Student: How does a small protein grip a surface where acidic side chains and exposed backbone lie among a few greasy groups?

Tutor: It has to replace the water it displaces with suitable polar partners and cover the greasy patches. Our target is a MaoC family dehydratase N-terminal domain-containing protein from Halobacteria. Every structure and binding effect here is computed, not measured.

Student: The target sequence is: MSDLYYEDFAVGERHEFDGVRLGKEEIVEFGERYDPLPFHTEDEAAAETPFDGIIASGLQTFVMSQQQVVDNLYGNARILGSVGFDEVLFPNPVRPGDTLSTSLEVLEKRPSESDPSRGLVTLERTVVDQHDAVVLKAVNNVLFERRPEE

The starting minibinder is: DLRAAAERLLAAFADALDNDADDARVTLEGYAKFGPRRRRRLVRFDARYTRDADGRIEFALKLTADDDDGPRSRTVRFDELDGFARFLLRLID

A model of the two together, with the target as the first chain:
Amino acid sequence: MSDLYYEDFAVGERHEFDGVRLGKEEIVEFGERYDPLPFHTEDEAAAETPFDGIIASGLQTFVMSQQQVVDNLYGNARILGSVGFDEVLFPNPVRPGDTLSTSLEVLEKRPSESDPSRGLVTLERTVVDQHDAVVLKAVNNVLFERRPEE
Amino acid sequence: DLRAAAERLLAAFADALDNDADDARVTLEGYAKFGPRRRRRLVRFDARYTRDADGRIEFALKLTADDDDGPRSRTVRFDELDGFARFLLRLID
Repeated sequence: MSDLYYEDFAVGERHEFDGVRLGKEEIVEFGERYDPLPFHTEDEAAAETPFDGIIASGLQTFVMSQQQVVDNLYGNARILGSVGFDEVLFPNPVRPGDTLSTSLEVLEKRPSESDPSRGLVTLERTVVDQHDAVVLKAVNNVLFERRPEE
Repeated sequence: DLRAAAERLLAAFADALDNDADDARVTLEGYAKFGPRRRRRLVRFDARYTRDADGRIEFALKLTADDDDGPRSRTVRFDELDGFARFLLRLID
């Protein structure tokens, strides 16, 4: 089975991946390591916020979604890397026990003007919980190899 | 083999499209790279063509494989047969 190149992506193509459950222990561990705000790590502090309990860091949601995308798509593609995200939004909180489902849509694609061996694909990433509430929305600009000429 | 089955699938969907069918389904199985670390495993490919009441056409491919952490799946959707065919043939190539 051959890897996917820039040419193998189609505008309007949509990918949906299986949901992943996010438990309290891993929410607290991520918070303590990477985002040590009290409402990610401490029950009493979190209860005093408008969230009324521990919520996951938005960065954790982003990292988890990246793993799903790599495991199910990028790992089978000639990816060169992201040149950046146009936006990253966290519209709704993620709570212990939520199941998060990642999806992608190819919004546009164009060859690289500076390097004709490469192409840029713009991908909208959406993560929803088990109630279809959006917990992450992001637009990523990703470089892929183009197929070599003969 | 899997390539020949995929070509028959694409012919069936082309025929369904040409005859304005509302629904068509084909299932394939084969060894393919899927999931983390791109390990080869037995993958089930469930393909579906639909035409809804508004005439909107969709080609969907659901891939399913067993993993050490349980079954794993993903779905990809296309609005046109050409994109679907290109993706499918590359995935199994």

Each step alters the parent sequence, the best binder so far. What does the swap R40L do, in binder strand 2?

Tutor: The start has no reliable pose, so R40 has no known partner. The modelled interface is essentially unchanged, and L40 finds no lasting contact.

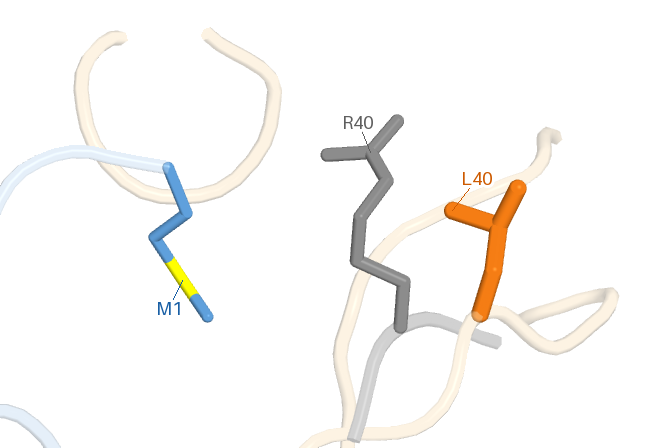
R40L near target M1, with the old side chain gray, the new one orange and target residues blue. These views use one predicted model apiece and draw its polar contacts as dashes; the text follows the consensus of the predictions, so the two can differ.

Student: And P36H+R56W, in a loop and strand 3?

Tutor: Neither old residue has a defined contact. The modelled interface deteriorates, and without a trustworthy pose the cause is unclear.

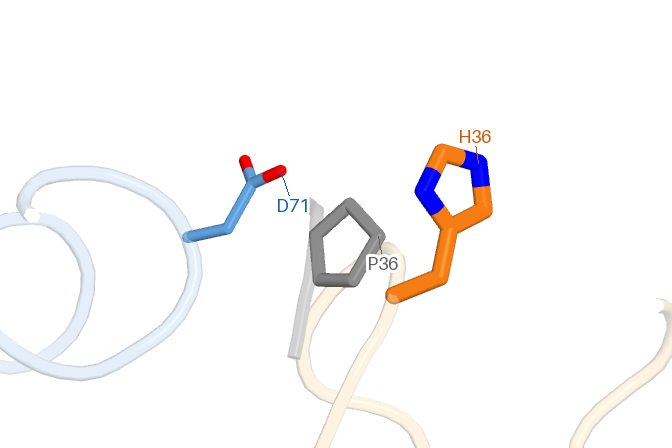
P36H with target D71.

Student: What about V76I+R86V, in strand 4 and helix 2?

Tutor: Again there are no established partners. This pair makes the modelled interface deteriorate too, and docking stays uncertain.

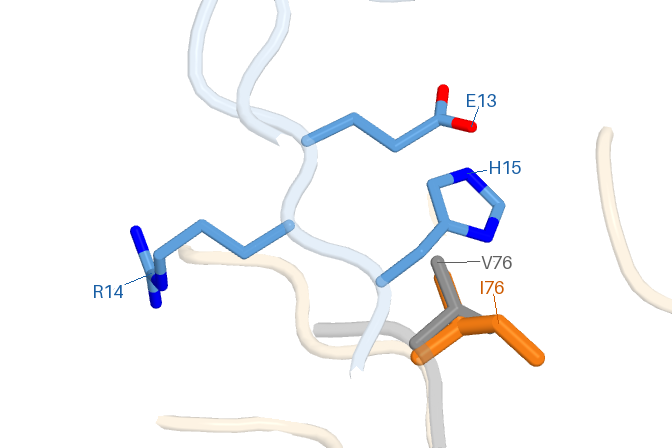
V76I with target E13, R14 and H15.

Student: What does L91A do, in helix 2?

Tutor: L91 has no assignable contact either. The modelled interface improves, giving a new parent sequence. A pose emerges in which A91 grazes target M1; perhaps the smaller side chain lets the helix approach.

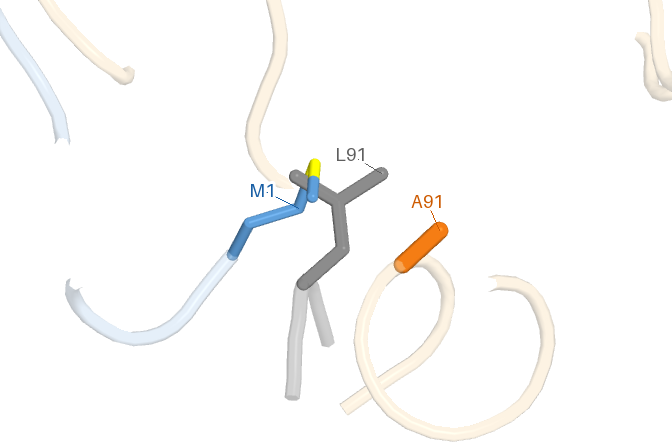
L91A with target M1.

Student: How does R74Q+R90I fare?

Tutor: Strand 4's R74 lies against target F17 and hydrogen-bonds to H15 and the N72 backbone. Helix 2's R90 rests on target M1, L4 and D8 and bonds to the S2 backbone, but sits near positive R147. The modelled interface improves greatly, and both swaps are kept.

Q74 retains the arginine's contacts. I90 packs against target S2, L4 and D8, pairing backbones with S2. Binder V76, R86 and F87 gain packing on target E13, D8 and H15, respectively. Removing charge repulsion probably helps, though neither swap is isolated.

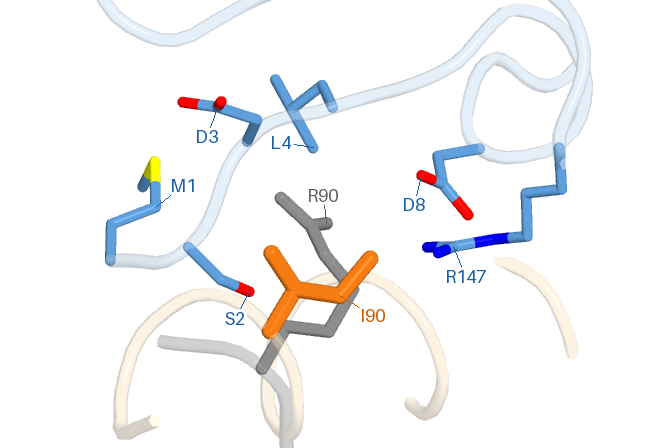
R90I with target S2, L4, D8 and R147.

Student: Then K33S+I90E?

Tutor: Strand 1's K33 pairs backbones with target M1, and I90 holds the patch just described. The modelled interface deteriorates sharply. S33 merely leans on M1, while E90 forms a salt bridge to target R147 but gives up the isoleucine's contacts. The bridge apparently cannot repay those losses.

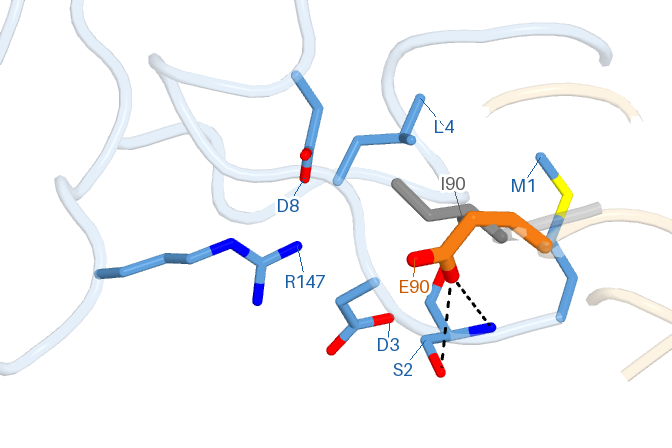
I90E with target L4, D8 and R147.

Student: What happens with E58L+A91M?

Tutor: Strand 3's E58 makes a salt bridge with target R14, and A91 grazes M1. Here the modelled interface deteriorates. L58 only brushes R14, and M91 only brushes target N76. Binder R38 gains packing, but V76 and F87 lose some, and I90 loses its backbone bond. Either lost charge pairing or added bulk could be responsible.

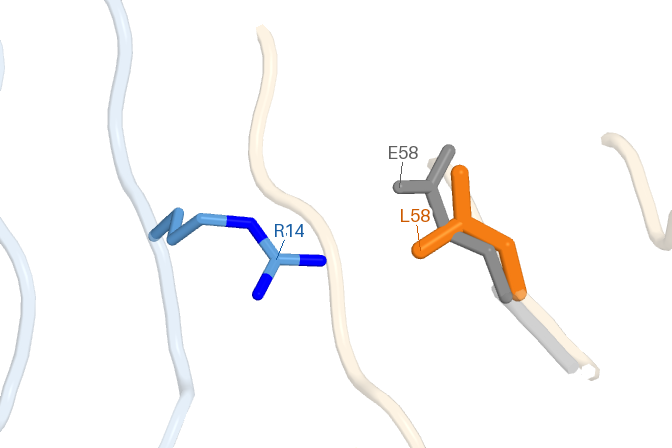
E58L with target R14.

Student: And D79Y+R86N?

Tutor: Loop residue D79 also bridges to target R14, while R86 bonds to the target's E7 backbone and lies against D8. The result is a deterioration of the modelled interface. Y79 touches target G12 and hydrogen-bonds to R14, N86 bonds to D8, and binder F87 leaves M1. Neutral groups may suit these charged partners less well.

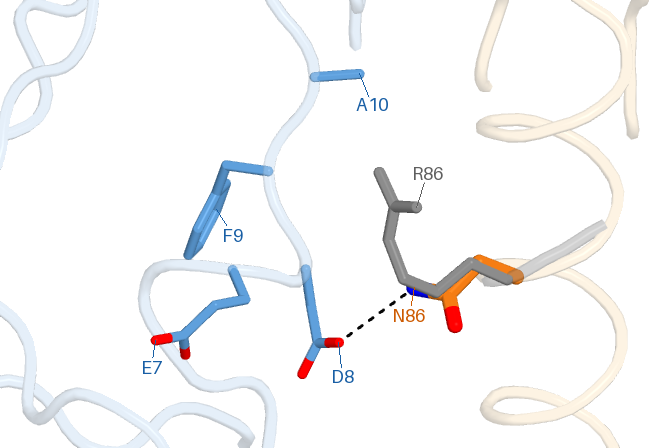
R86N with target E7, D8 and A10.

Student: What about S73N+R77D, both in strand 4?

Tutor: S73 hydrogen-bonds to target D18. R77 pairs backbones with target R14, rests on it and bridges to E16. The modelled interface deteriorates. N73 keeps its bonds and adds packing, and D77 keeps the backbone pairing, but its negative charge now faces E16, the likeliest cost.

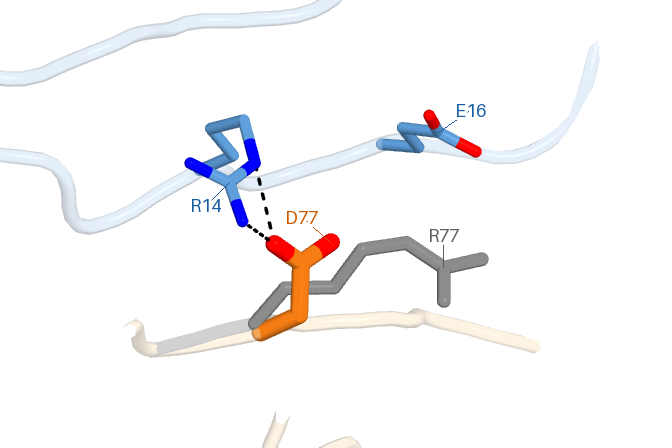
R77D with target R14 and E16.

Student: How does N19G+F87Y do?

Tutor: Helix 1's N19 has no persistent partner; F87 covers target M1, L4 and H15. With these swaps the modelled interface improves, so both carry forward. G19 stays out of contact, Y87 covers the same residues, and binder Q74 loses packing on target F17. These contacts don't explain the gain.

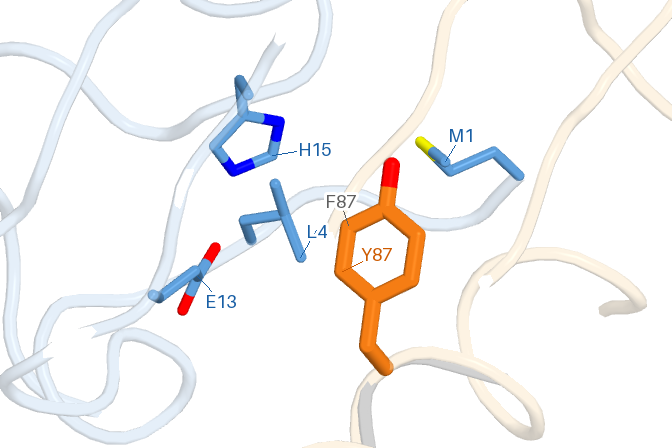
F87Y with target M1, L4 and H15.

Student: And A32V+F34L, in strand 1?

Tutor: Neither old residue touches the target consistently. The modelled interface improves, and the pair joins the parent sequence. V32 skims target M1 and L34 packs against it. Binder G35 and P36 gain contacts with target N76 and G75, and S73 pairs backbones with D18, although binder R38 and R72 lose contacts, including R38's salt bridge to target D3. The strand and its loop may settle more snugly.

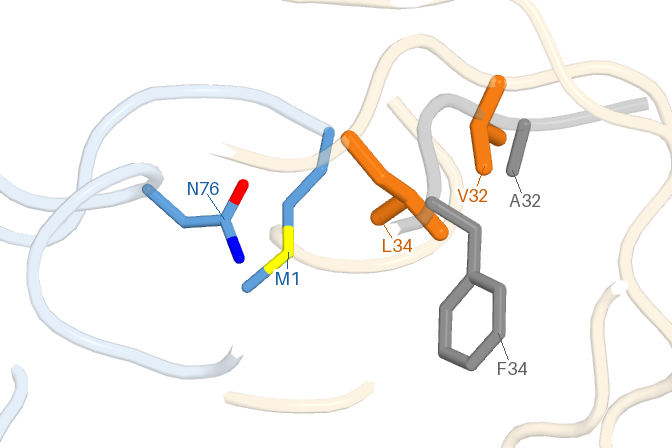
F34L+A32V with target M1 and N76.

Student: What does E58Y+I90T give?

Tutor: E58 bridges to target R14, and I90 spans target M1, S2, L4 and D8. The modelled interface deteriorates badly. Y58 finds no stable partner, and T90 keeps S2 and L4 but loses M1 and D8. The missing bridge and reduced cover plausibly both matter.

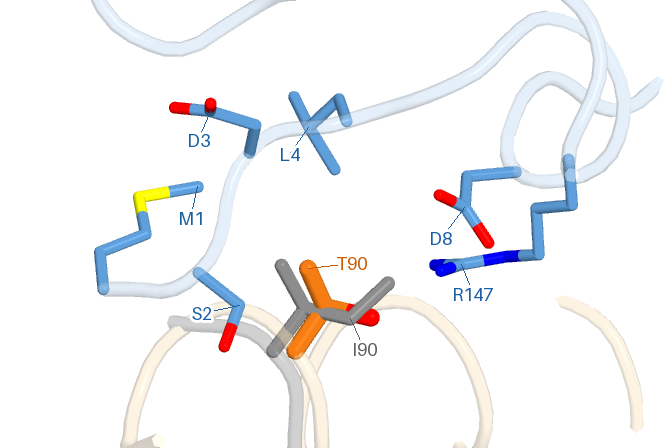
I90T with target M1, S2, L4 and D8.

Student: And S73N+Y87E?

Tutor: S73 bonds to target D18, and Y87 covers target M1, L4 and H15. A large deterioration of the modelled interface follows, and no dependable pose remains. A pose survives the earlier S73N, so suspicion falls on replacing the ring with a charge at a partly greasy patch.

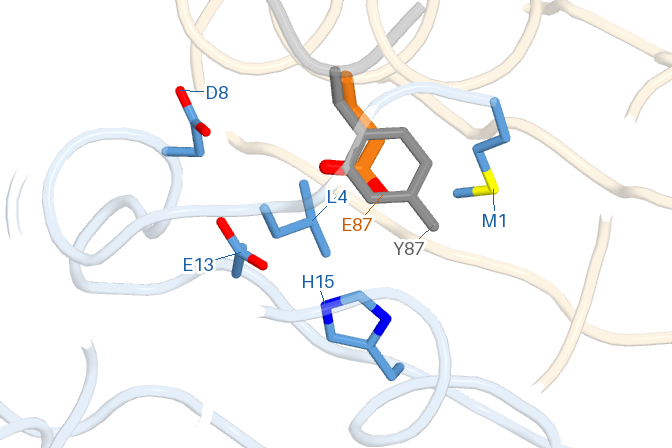
Y87E with target M1, L4 and H15.

Student: What about P36K+A91F?

Tutor: P36 sits against target V70, D71 and G75, and A91 now packs against M1. The modelled interface deteriorates severely. K36 makes no lasting contact, F91 still touches M1, and binder R38 and Q74 lose hydrogen bonds to target N76 and N72. Losing proline's rigid fit or crowding position 91 could explain it.

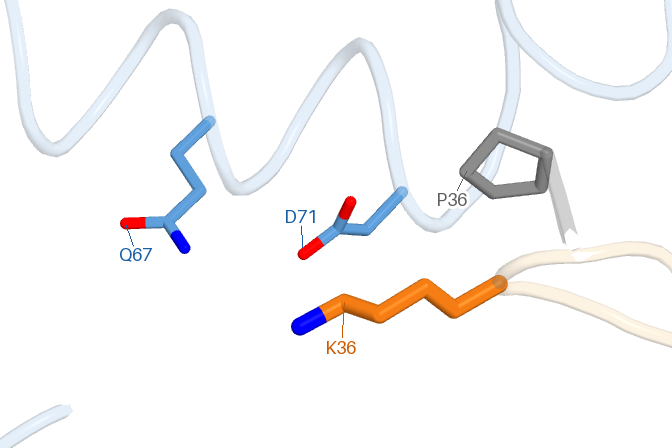
P36K, with the old binder laid onto the new pose, beside target Q67 and D71.

Student: How does S73R+I90N turn out?

Tutor: S73 holds target D18, and I90 spans its usual patch. The modelled interface again deteriorates steeply. Binder R73 and R38 gain salt bridges to target D18 and D3, but N90 loses M1 and D8, and contacts from binder R38, Q74 and R86 disappear. As with glutamate and threonine, a polar residue at 90 seems a poor substitute, though none is tested alone.

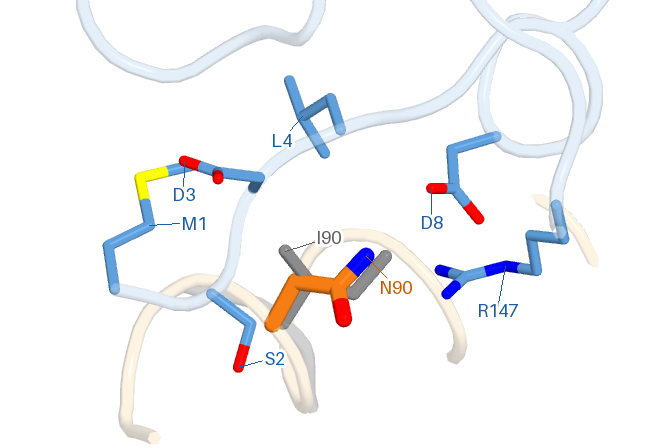
I90N with target M1, S2, L4 and D8.

Student: And R77K?

Tutor: R77 lies along target R14 and bridges to E16. The modelled interface holds about level, so the parent sequence stays. K77 preserves those contacts and adds packing on E16, suggesting that either positive side chain serves.

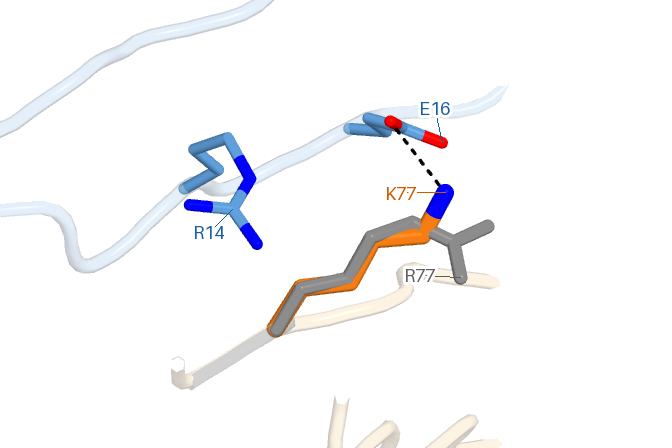
R77K with target R14 and E16.

Student: Which design is best overall?

Tutor: The one carrying L91A+R74Q+R90I+N19G+F87Y+A32V+F34L, with a confident predicted interface far better than the start's: DLRAAAERLLAAFADALDGDADDARVTLEGYVKLGPRRRRRLVRFDARYTRDADGRIEFALKLTADDDDGPRSQTVRFDELDGFARYLLIAID

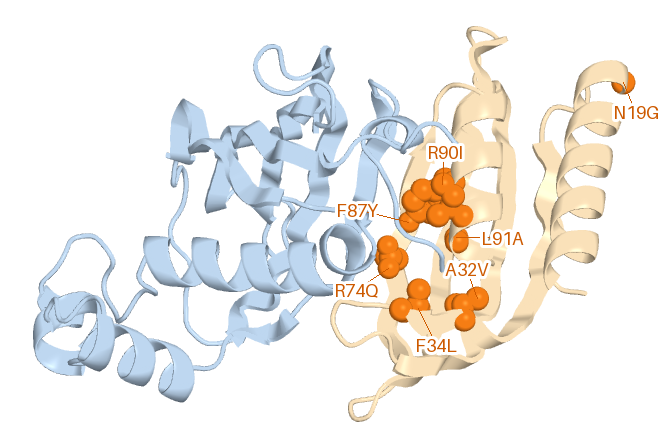
The final complex, with the target pale blue, the binder pale orange and side chains that differ from the start as orange spheres.

Student: So what does this target want?

Tutor: The predictions favor nonpolar cover around target M1 and L4: isoleucine at binder 90, an aromatic ring at 87, leucine at 34 and a small residue at 91. They also favor binder strand 4 pairing backbones with target R14, E16 and D18, with serine at 73, glutamine at 74 and a positive charge at 77. Keep the acids at binder 58 and 79 facing target R14, arginine at 86 by target D8, and proline at 36 against target V70, D71 and G75.

Since most swaps come in pairs, individual preferences are inferences. The predictions argue against polar residues at 90, acids at 77 or 87, bulk at 91, and trading away packing for an extra salt bridge.